Designing a helical minibinder against a Vibrionales tetratricopeptide repeat protein

The chemical problem at this site was a mixed surface. Aromatic and aliphatic side chains lay along the target's helices among amides and charged groups, so a binder had to cover greasy patches without leaving polar neighbours stranded. The target was a tetratricopeptide repeat protein from Vibrionales, possibly a single domain of it, and the binder was an 85-residue miniprotein that met it with two helices.

Target sequence: MDLQQCWTHYLKAEQLLEQGHWPEAHYLYELVLSHLPSHLQDALMDNETKPCQFSCLVTGLRDAAVSQSEILNKMGQHQRAFDLLNQTYAQLQFVSIESFDLVQATQHVIQNQCEDLLRHMGAFCSAQRSAQWMLEFEHVQKAHHYFSTLKQYNSAMESSHTIN

Starting design: NRRDEEVEEARDSVIYLLLFAIKLAQAYVKGKDENDDDTSSYLYRRIMKFIKLVGKIVEKVGNPEISSIYKELVRIILSLLSKAQ

The predicted pose of the binder on its target:
């Protein structure tokens, strides 16, 4: 499935979900989420990718994951819903720690989407009214904090030759 | 003092980042039946690269306790990933 077909399925899934046709939307979101991460990776490795193109891929991946996780919750598949959000969060953070200029130019978008995924995971965990789920969320919050520490270590190592 | 805080921050970074990787690997193993081999290879490479980046924190600090924690958590991650093969 090429990128244009991914966007066509994404837009159709969004329309179907708004119309209450969630089983068909679920199928299309599954196709999108199966292929969009590969397109995000290909765009990262392509020297001609523009920041706005990359930002659209990041935002689209997050949007598809959030919508699909909400459908999974309606299906009673709560663990799968959380795992989808957490896996999408991991995919974006793994991109955010790369040293490409494209990542630096779009870091604010990547972090905004990561924080949005955290908010969705937090709302999900809180809704379960379970100490186990709140502990799961606490671990993700801790990881989120230390992803910024990892970036600081990488940045400090690259900028050890400050000229002023 | 500031040096003690930097060592504590580095230790917590290693612990929570690698616990996150453990959780990700566990979820991946549970979903393995529905993934193809190329997709599995991609996730493995991403986790391995992540482990190496966390290892740079361990090398910079040079603390034996942190190095021991790192090695044990990496061993757990690799054990989980090998079961996905």
């Amino acid at each position: 499935m090429d990128l244009q077909q991914c966007w066509t399925h994404y837009l159709k899934a969004e329309q179907l979900l708004e119309q209450g046709h969630w089983p068909e939307a679920h199928y299309l979101y599954e196709l999108v989420l199966s292929h969009l991460p590969s397109h995000l990776q290909d765009a990262l490795m392509d020297n001609e990718t523009k920041p706005c193109q990359f930002s659209c891929l990041v935002t689209g991946l997050r949007d598809a994951a959030v919508s699909q996780s909400e459908i999974l919750n309606k299906m009673g598949q709560h663990q799968r819903a959380f795992d989808l959000l957490n896996q999408t969060y991991a995919q974006l953070q793994f991109v955010s720690i790369e040293s490409f200029d494209l990542v630096q130019a779009t870091q604010h978008v990547i972090q905004n989407q990561c924080e949005d995924l955290l908010r969705h995971m937090g709302a999900f965990c809180s809704a379960q009214r379970s100490a186990q789920w709140m502990l799961e969320f606490e671990h993700v919050q801790k990881a989120h904090h230390y992803f910024s520490t990892l970036k600081q270590y990488n940045s400090a190592m690259e900028s050890s030759h400050t000229i002023n | 003092n500031r040096r003690d805080e930097e060592v504590e921050e580095a230790r917590d970074s290693v612990i929570y980042l690698l616990l996150f990787a453990i959780k990700l690997a566990q979820a991946y193993v549970k979903g393995k039946d529905e993934n193809d081999d190329d997709t599995s290879s991609y996730l493995y490479r991403r986790i391995m690269k992540f482990i190496k980046l966390v290892g740079k924190i361990v090398e910079k600090v040079g603390n034996p306790e942190i190095s021991s924690i790192y090695k044990e958590l990496v061993r757990i991650i690799l054990s989980l990933l090998s079961k996905a093969q």

Every structure and binding outcome here was predicted by computer, and none was measured. Each variant was made from, and compared with, the best design so far, called the template.

1. The first variant was D12Y/L43M. Binder Asp12, on helix 1, had packed against and hydrogen-bonded to target Tyr146, while Leu43, on helix 2, had no lasting target contact. The pair was expected to enhance affinity and became the template. Tyr12 kept the packing without the hydrogen bond, and Met43 stayed off the target. Removing a charge beside an aromatic ring may have helped, but neither edit was tested alone.

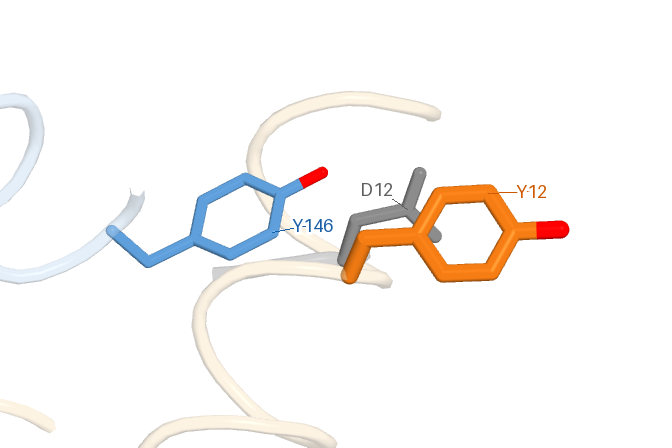
D12Y beside target Tyr146, with the old side chain in gray, the new one in orange and target residues in blue. Each close-up shows one of several predicted models, with close polar atoms joined by dashes; a bond that most other predictions lack is treated as absent in the text.

2. Next came E9V/L17V, both on helix 1. Glu9 had touched target Tyr146 and hydrogen-bonded to Thr149, and Leu17 had rested on target Tyr146, Phe147 and Leu150. A large reduction in affinity was predicted. Val9 kept only packing on Thr149, Val17 no longer reached Leu150, and binder Lys60 left target Tyr153. The shorter side chains probably left this patch underfilled.

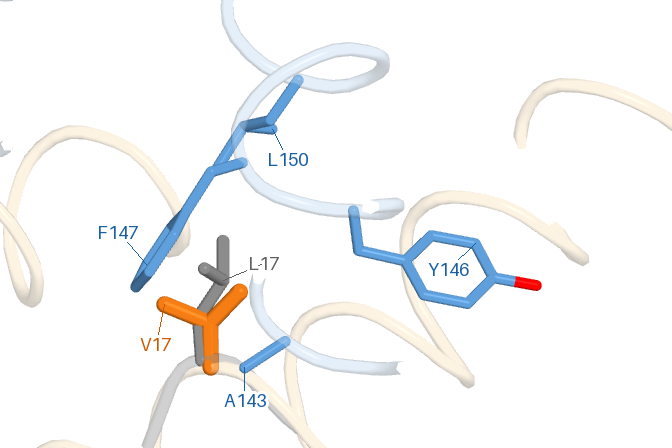
L17V with target Ala143, Tyr146, Phe147 and Leu150.

3. F20M changed a helix 1 ring that sat against target Tyr89, Ala90, Ala143 and Phe147. This edit alone was expected to reduce affinity greatly. Met20 reached target Val140 and kept the other contacts, except for Phe147. A flexible hydrophobic chain apparently could not replace a broad ring among these aromatics.

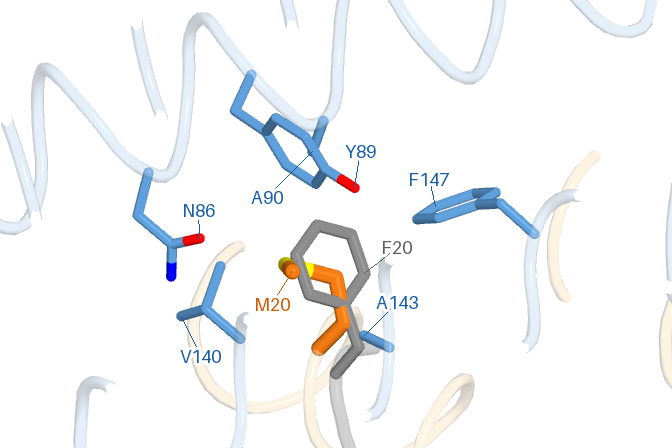
F20M among target Tyr89, Ala90, Val140, Ala143 and Phe147.

4. L17W/I57W enlarged Leu17 and, on helix 2, Ile57, which had packed on target Leu150 and Tyr153. Expected affinity fell sharply. Trp17 hydrogen-bonded to the Tyr146 backbone and touched Thr149 but lost Phe147, while Trp57 lost Leu150. Binder Glu9 also left Thr149. New hydrogen bonds appeared elsewhere, suggesting that the bulky rings had shifted the binder out of its close fit.

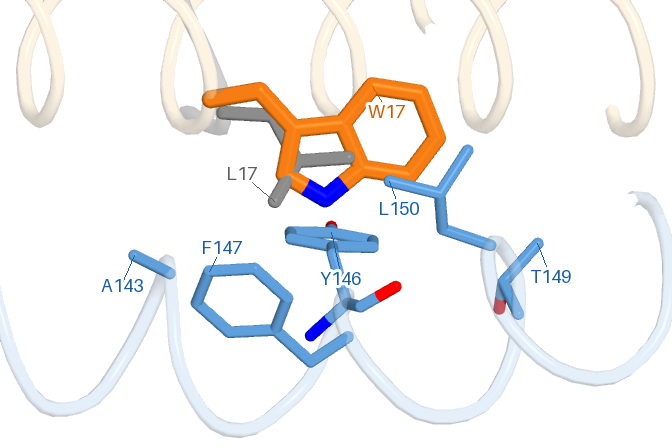
L17W with target Tyr146, Phe147, Thr149 and Leu150.

5. In Y12L/R46L, the outgoing Tyr12 had lain on target Tyr146. Arg46, on helix 2, had packed on target Phe94, hydrogen-bonded to Gln41 and formed a salt bridge with Glu98. Predicted affinity was about unchanged, so the template stayed. Leu12 still touched Tyr146, and Leu46 packed on target Ala90 and Phe94. Added nonpolar contact may have offset the lost polar bonds, including that between binder Glu9 and Thr149.

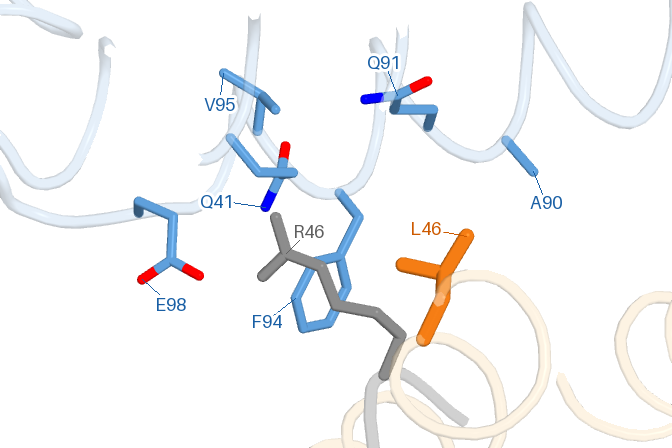
R46L near target Gln41, Ala90, Phe94 and Glu98.

6. L17Y/R46N replaced the leucine on target Tyr146, Phe147 and Leu150, along with the arginine paired with Glu98. The combination was expected to reduce affinity markedly. Like tryptophan, Tyr17 bonded to the Tyr146 backbone and lost Phe147. Asn46 retained only Phe94, and binder Leu53 left target Ile97. A poor fit at position 17 was plausible, though asparagine also lacked the greasy surface that leucine had offered at 46.

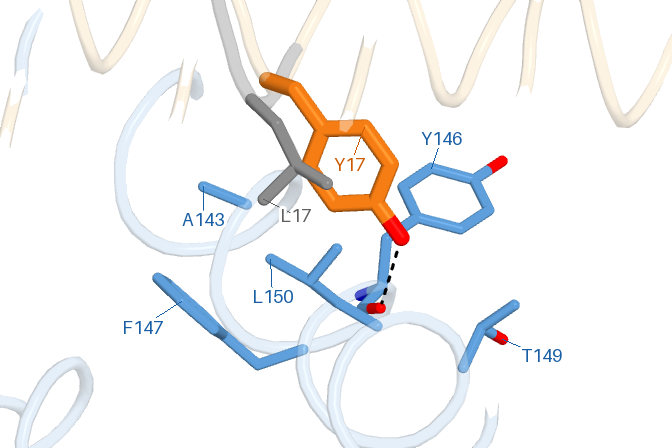
L17Y with target Ala143, Tyr146, Phe147, Thr149 and Leu150.

7. L17Y/I57Y put tyrosine in place of both Leu17 and Ile57, which shared target Leu150 as a partner. Affinity was predicted to drop steeply. The modelled binding pose was too uncertain to read contacts from, although crowding around Leu150 would be consistent with the tryptophan pair.

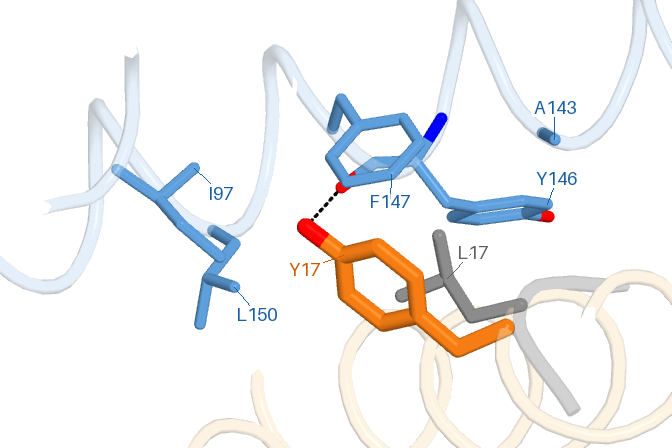
L17Y with target Ile97, Tyr146, Phe147 and Leu150.

8. K30R/L53A edited both helices. Lys30, on helix 1, had only grazed target Gln79 and Asp83, and Leu53, on helix 2, had packed on target Ile97. This variant was expected to enhance affinity, and both edits were carried forward. Arg30 packed on Gln79 and formed a salt bridge with Asp83, while Ala53 touched Leu150 instead of Ile97. Arginine's reach, a closer approach of helix 2, or both could have been responsible.

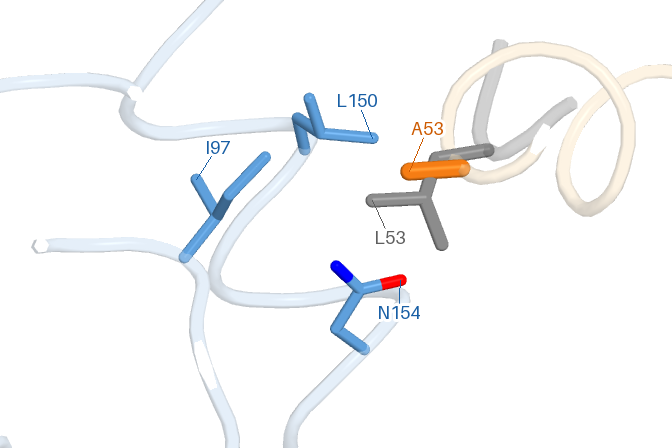
L53A with target Ile97, Leu150 and Asn154.

9. E9V/F20Q removed the glutamate bonded to target Thr149 and the ring lodged among target Tyr89, Ala90, Ala143 and Phe147. The prediction was a severe reduction in affinity. No reliable pose emerged, but given the methionine result, a polar amide seemed a poor substitute for that ring.

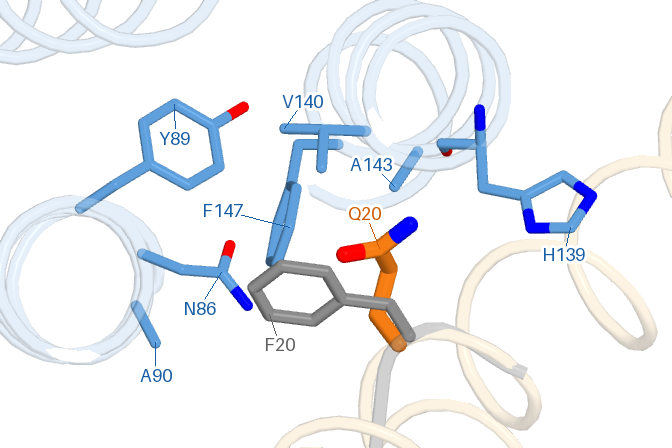
F20Q, overlaid on the earlier design's pose, with target Tyr89, Ala90, Ala143 and Phe147.

10. Y12N/Y42V exchanged two tyrosines, Tyr12 on target Tyr146 and Tyr42, from helix 2, on target Gln41. Expected affinity held roughly steady, and the template was retained. Asn12 still packed on Tyr146, whereas Val42 had no stable contact. Binder Arg46 lost its salt bridge with Glu98, and Phe20 gained target Phe94. Neither tyrosine ring appeared essential.

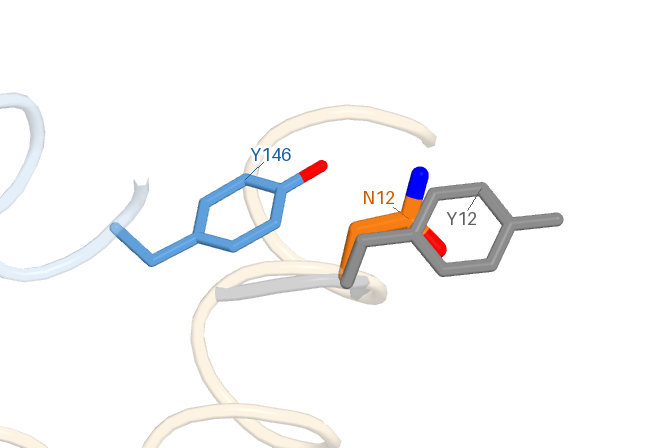
Y12N beside target Tyr146.

11. A27S added a hydroxyl to a helix 1 alanine that touched target Asp83. An enhancement of affinity was expected, and the edit joined the template. Ser27 kept that packing and hydrogen-bonded to target Gln87. Serine probably suited this polar spot because it supplied a bonding partner with little extra bulk.

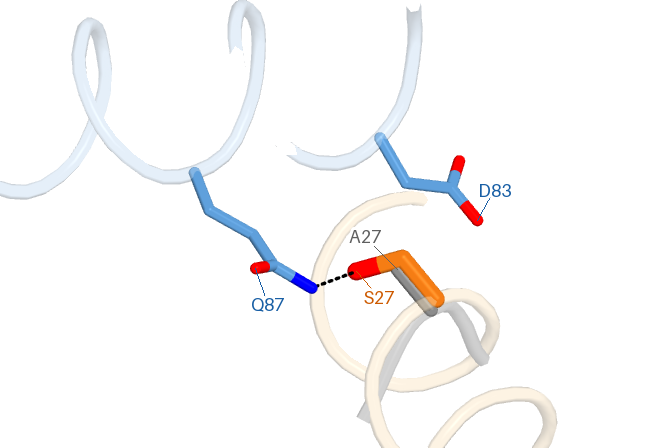
A27S with target Asp83 and Gln87.

12. T39N altered a helix 2 threonine with no persistent target contact. Predicted affinity stayed much the same, and the edit was not kept. Asn39 merely brushed target Ser34, probably too lightly to matter.

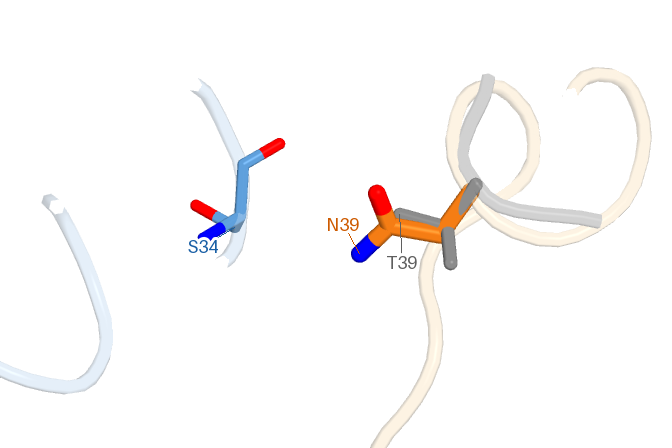
T39N near target Ser34.

13. L24F enlarged a helix 1 leucine that packed on target Gln87, Ala90 and Phe94. It was expected to reduce affinity. Phe24 kept those partners and helix 2 gained some packing, but binder Ser27, Tyr28 and Arg30 lost their packing on target Asp83, Gln87 and Gln79, respectively. The ring may have wedged that end of helix 1 away.

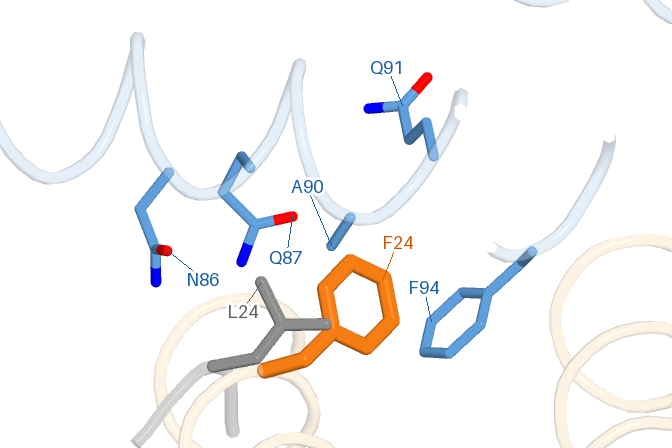
L24F with target Gln87, Ala90 and Phe94.

14. K56W/V61S changed helix 2, where Lys56 lay on target Met157 and Val61 scarcely reached target Tyr153. No appreciable change in affinity was expected, and the template stood. Trp56 still touched Met157, Ser61 made no regular contact, and binder Tyr42 left target Pro37. This edge seemed tolerant of quite different side chains.

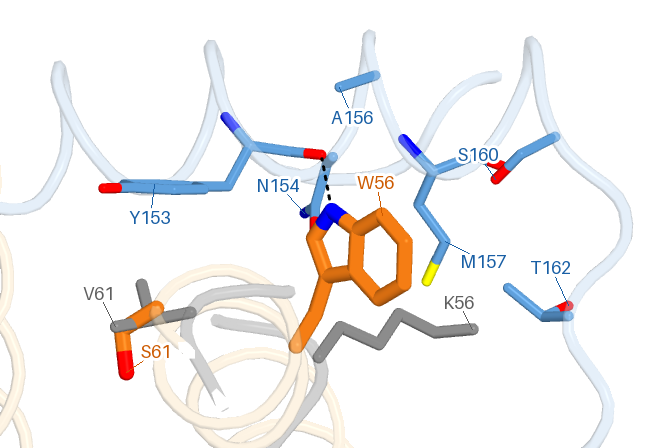
K56W/V61S near target Tyr153, Asn154 and Met157.

15. L17N/R30H replaced the leucine on target Tyr146, Phe147 and Leu150, and the arginine on target Gln79 and Asp83. Modelled affinity was greatly reduced. Asn17 only skimmed the hydrophobic patch, and His30 lost both partners. Weakened nonpolar packing and the missing salt bridge could each have contributed.

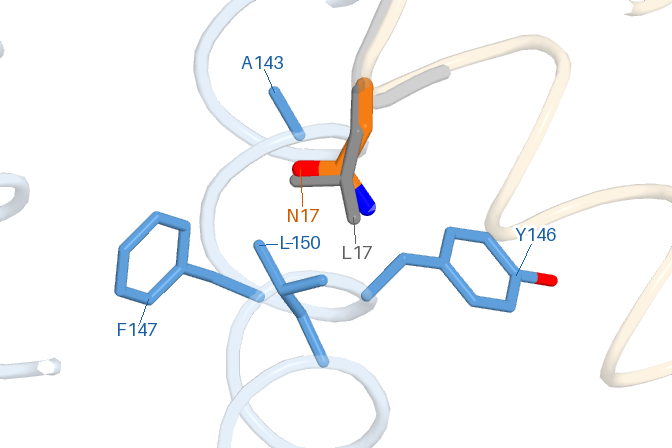
L17N with target Ala143, Tyr146, Phe147 and Leu150.

16. Y28D substituted a helix 1 tyrosine that rested on target Gln87. The edit was expected to reduce affinity. Asp28 hardly reached Gln87, so the short, charged side chain probably gave up useful packing with nothing in return.

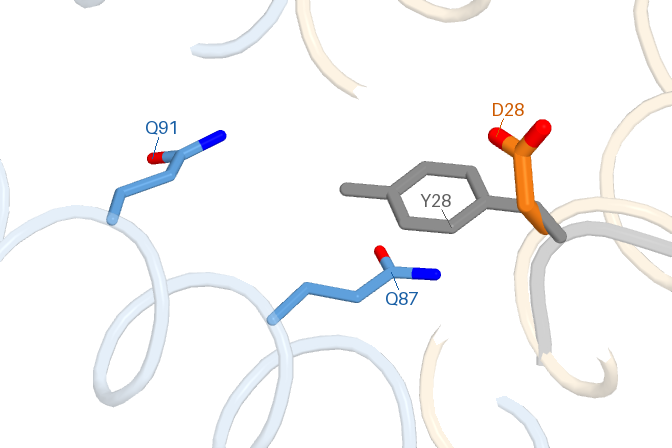
Y28D with target Gln87 and Gln91.

The best design overall was variant 11, carrying D12Y/A27S/K30R/L43M/L53A. Its interface was confidently modelled, and it was expected to enhance affinity greatly over the start.

Final design: NRRDEEVEEARYSVIYLLLFAIKLAQSYVRGKDENDDDTSSYMYRRIMKFIKAVGKIVEKVGNPEISSIYKELVRIILSLLSKAQ

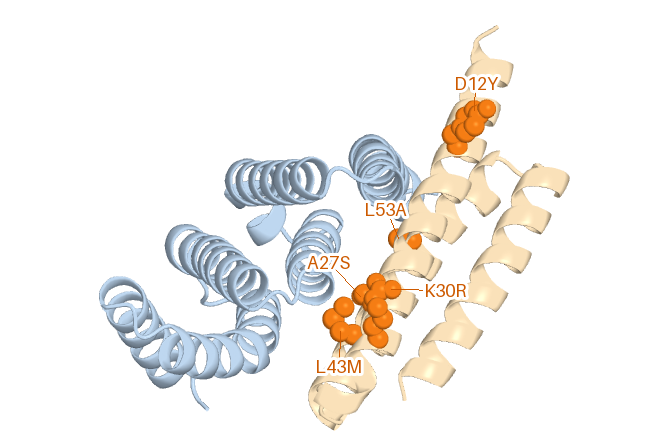
The final complex, with the target in pale blue, the binder in pale orange and side chains that differ from the start as orange spheres.

For this target, the predictions favored a closely fitted hydrophobic centre. Binder position 20 called for phenylalanine against target Tyr89, Ala90, Phe94, Ala143 and Phe147, and position 24 preferred leucine to a larger ring. Leucine also appeared best at 17, against target Tyr146, Phe147 and Leu150, though every replacement came with a second edit. Binder Phe50, never varied, and Ile57 completed this centre.

Along the polar stretch of target Gln79, Asp83 and Gln87, the predictions favored a small hydrogen-bonding serine at binder position 27, tyrosine at 28 and arginine at 30, the last introduced together with alanine at 53. Positions 12, 39, 42, 56 and 61 appeared permissive, and 46 accepted leucine in a paired edit. The changes to avoid were removing the ring at 20, putting aspartate at 28, adding bulky aromatics at 17, 24 or 57, and making 17 smaller or polar.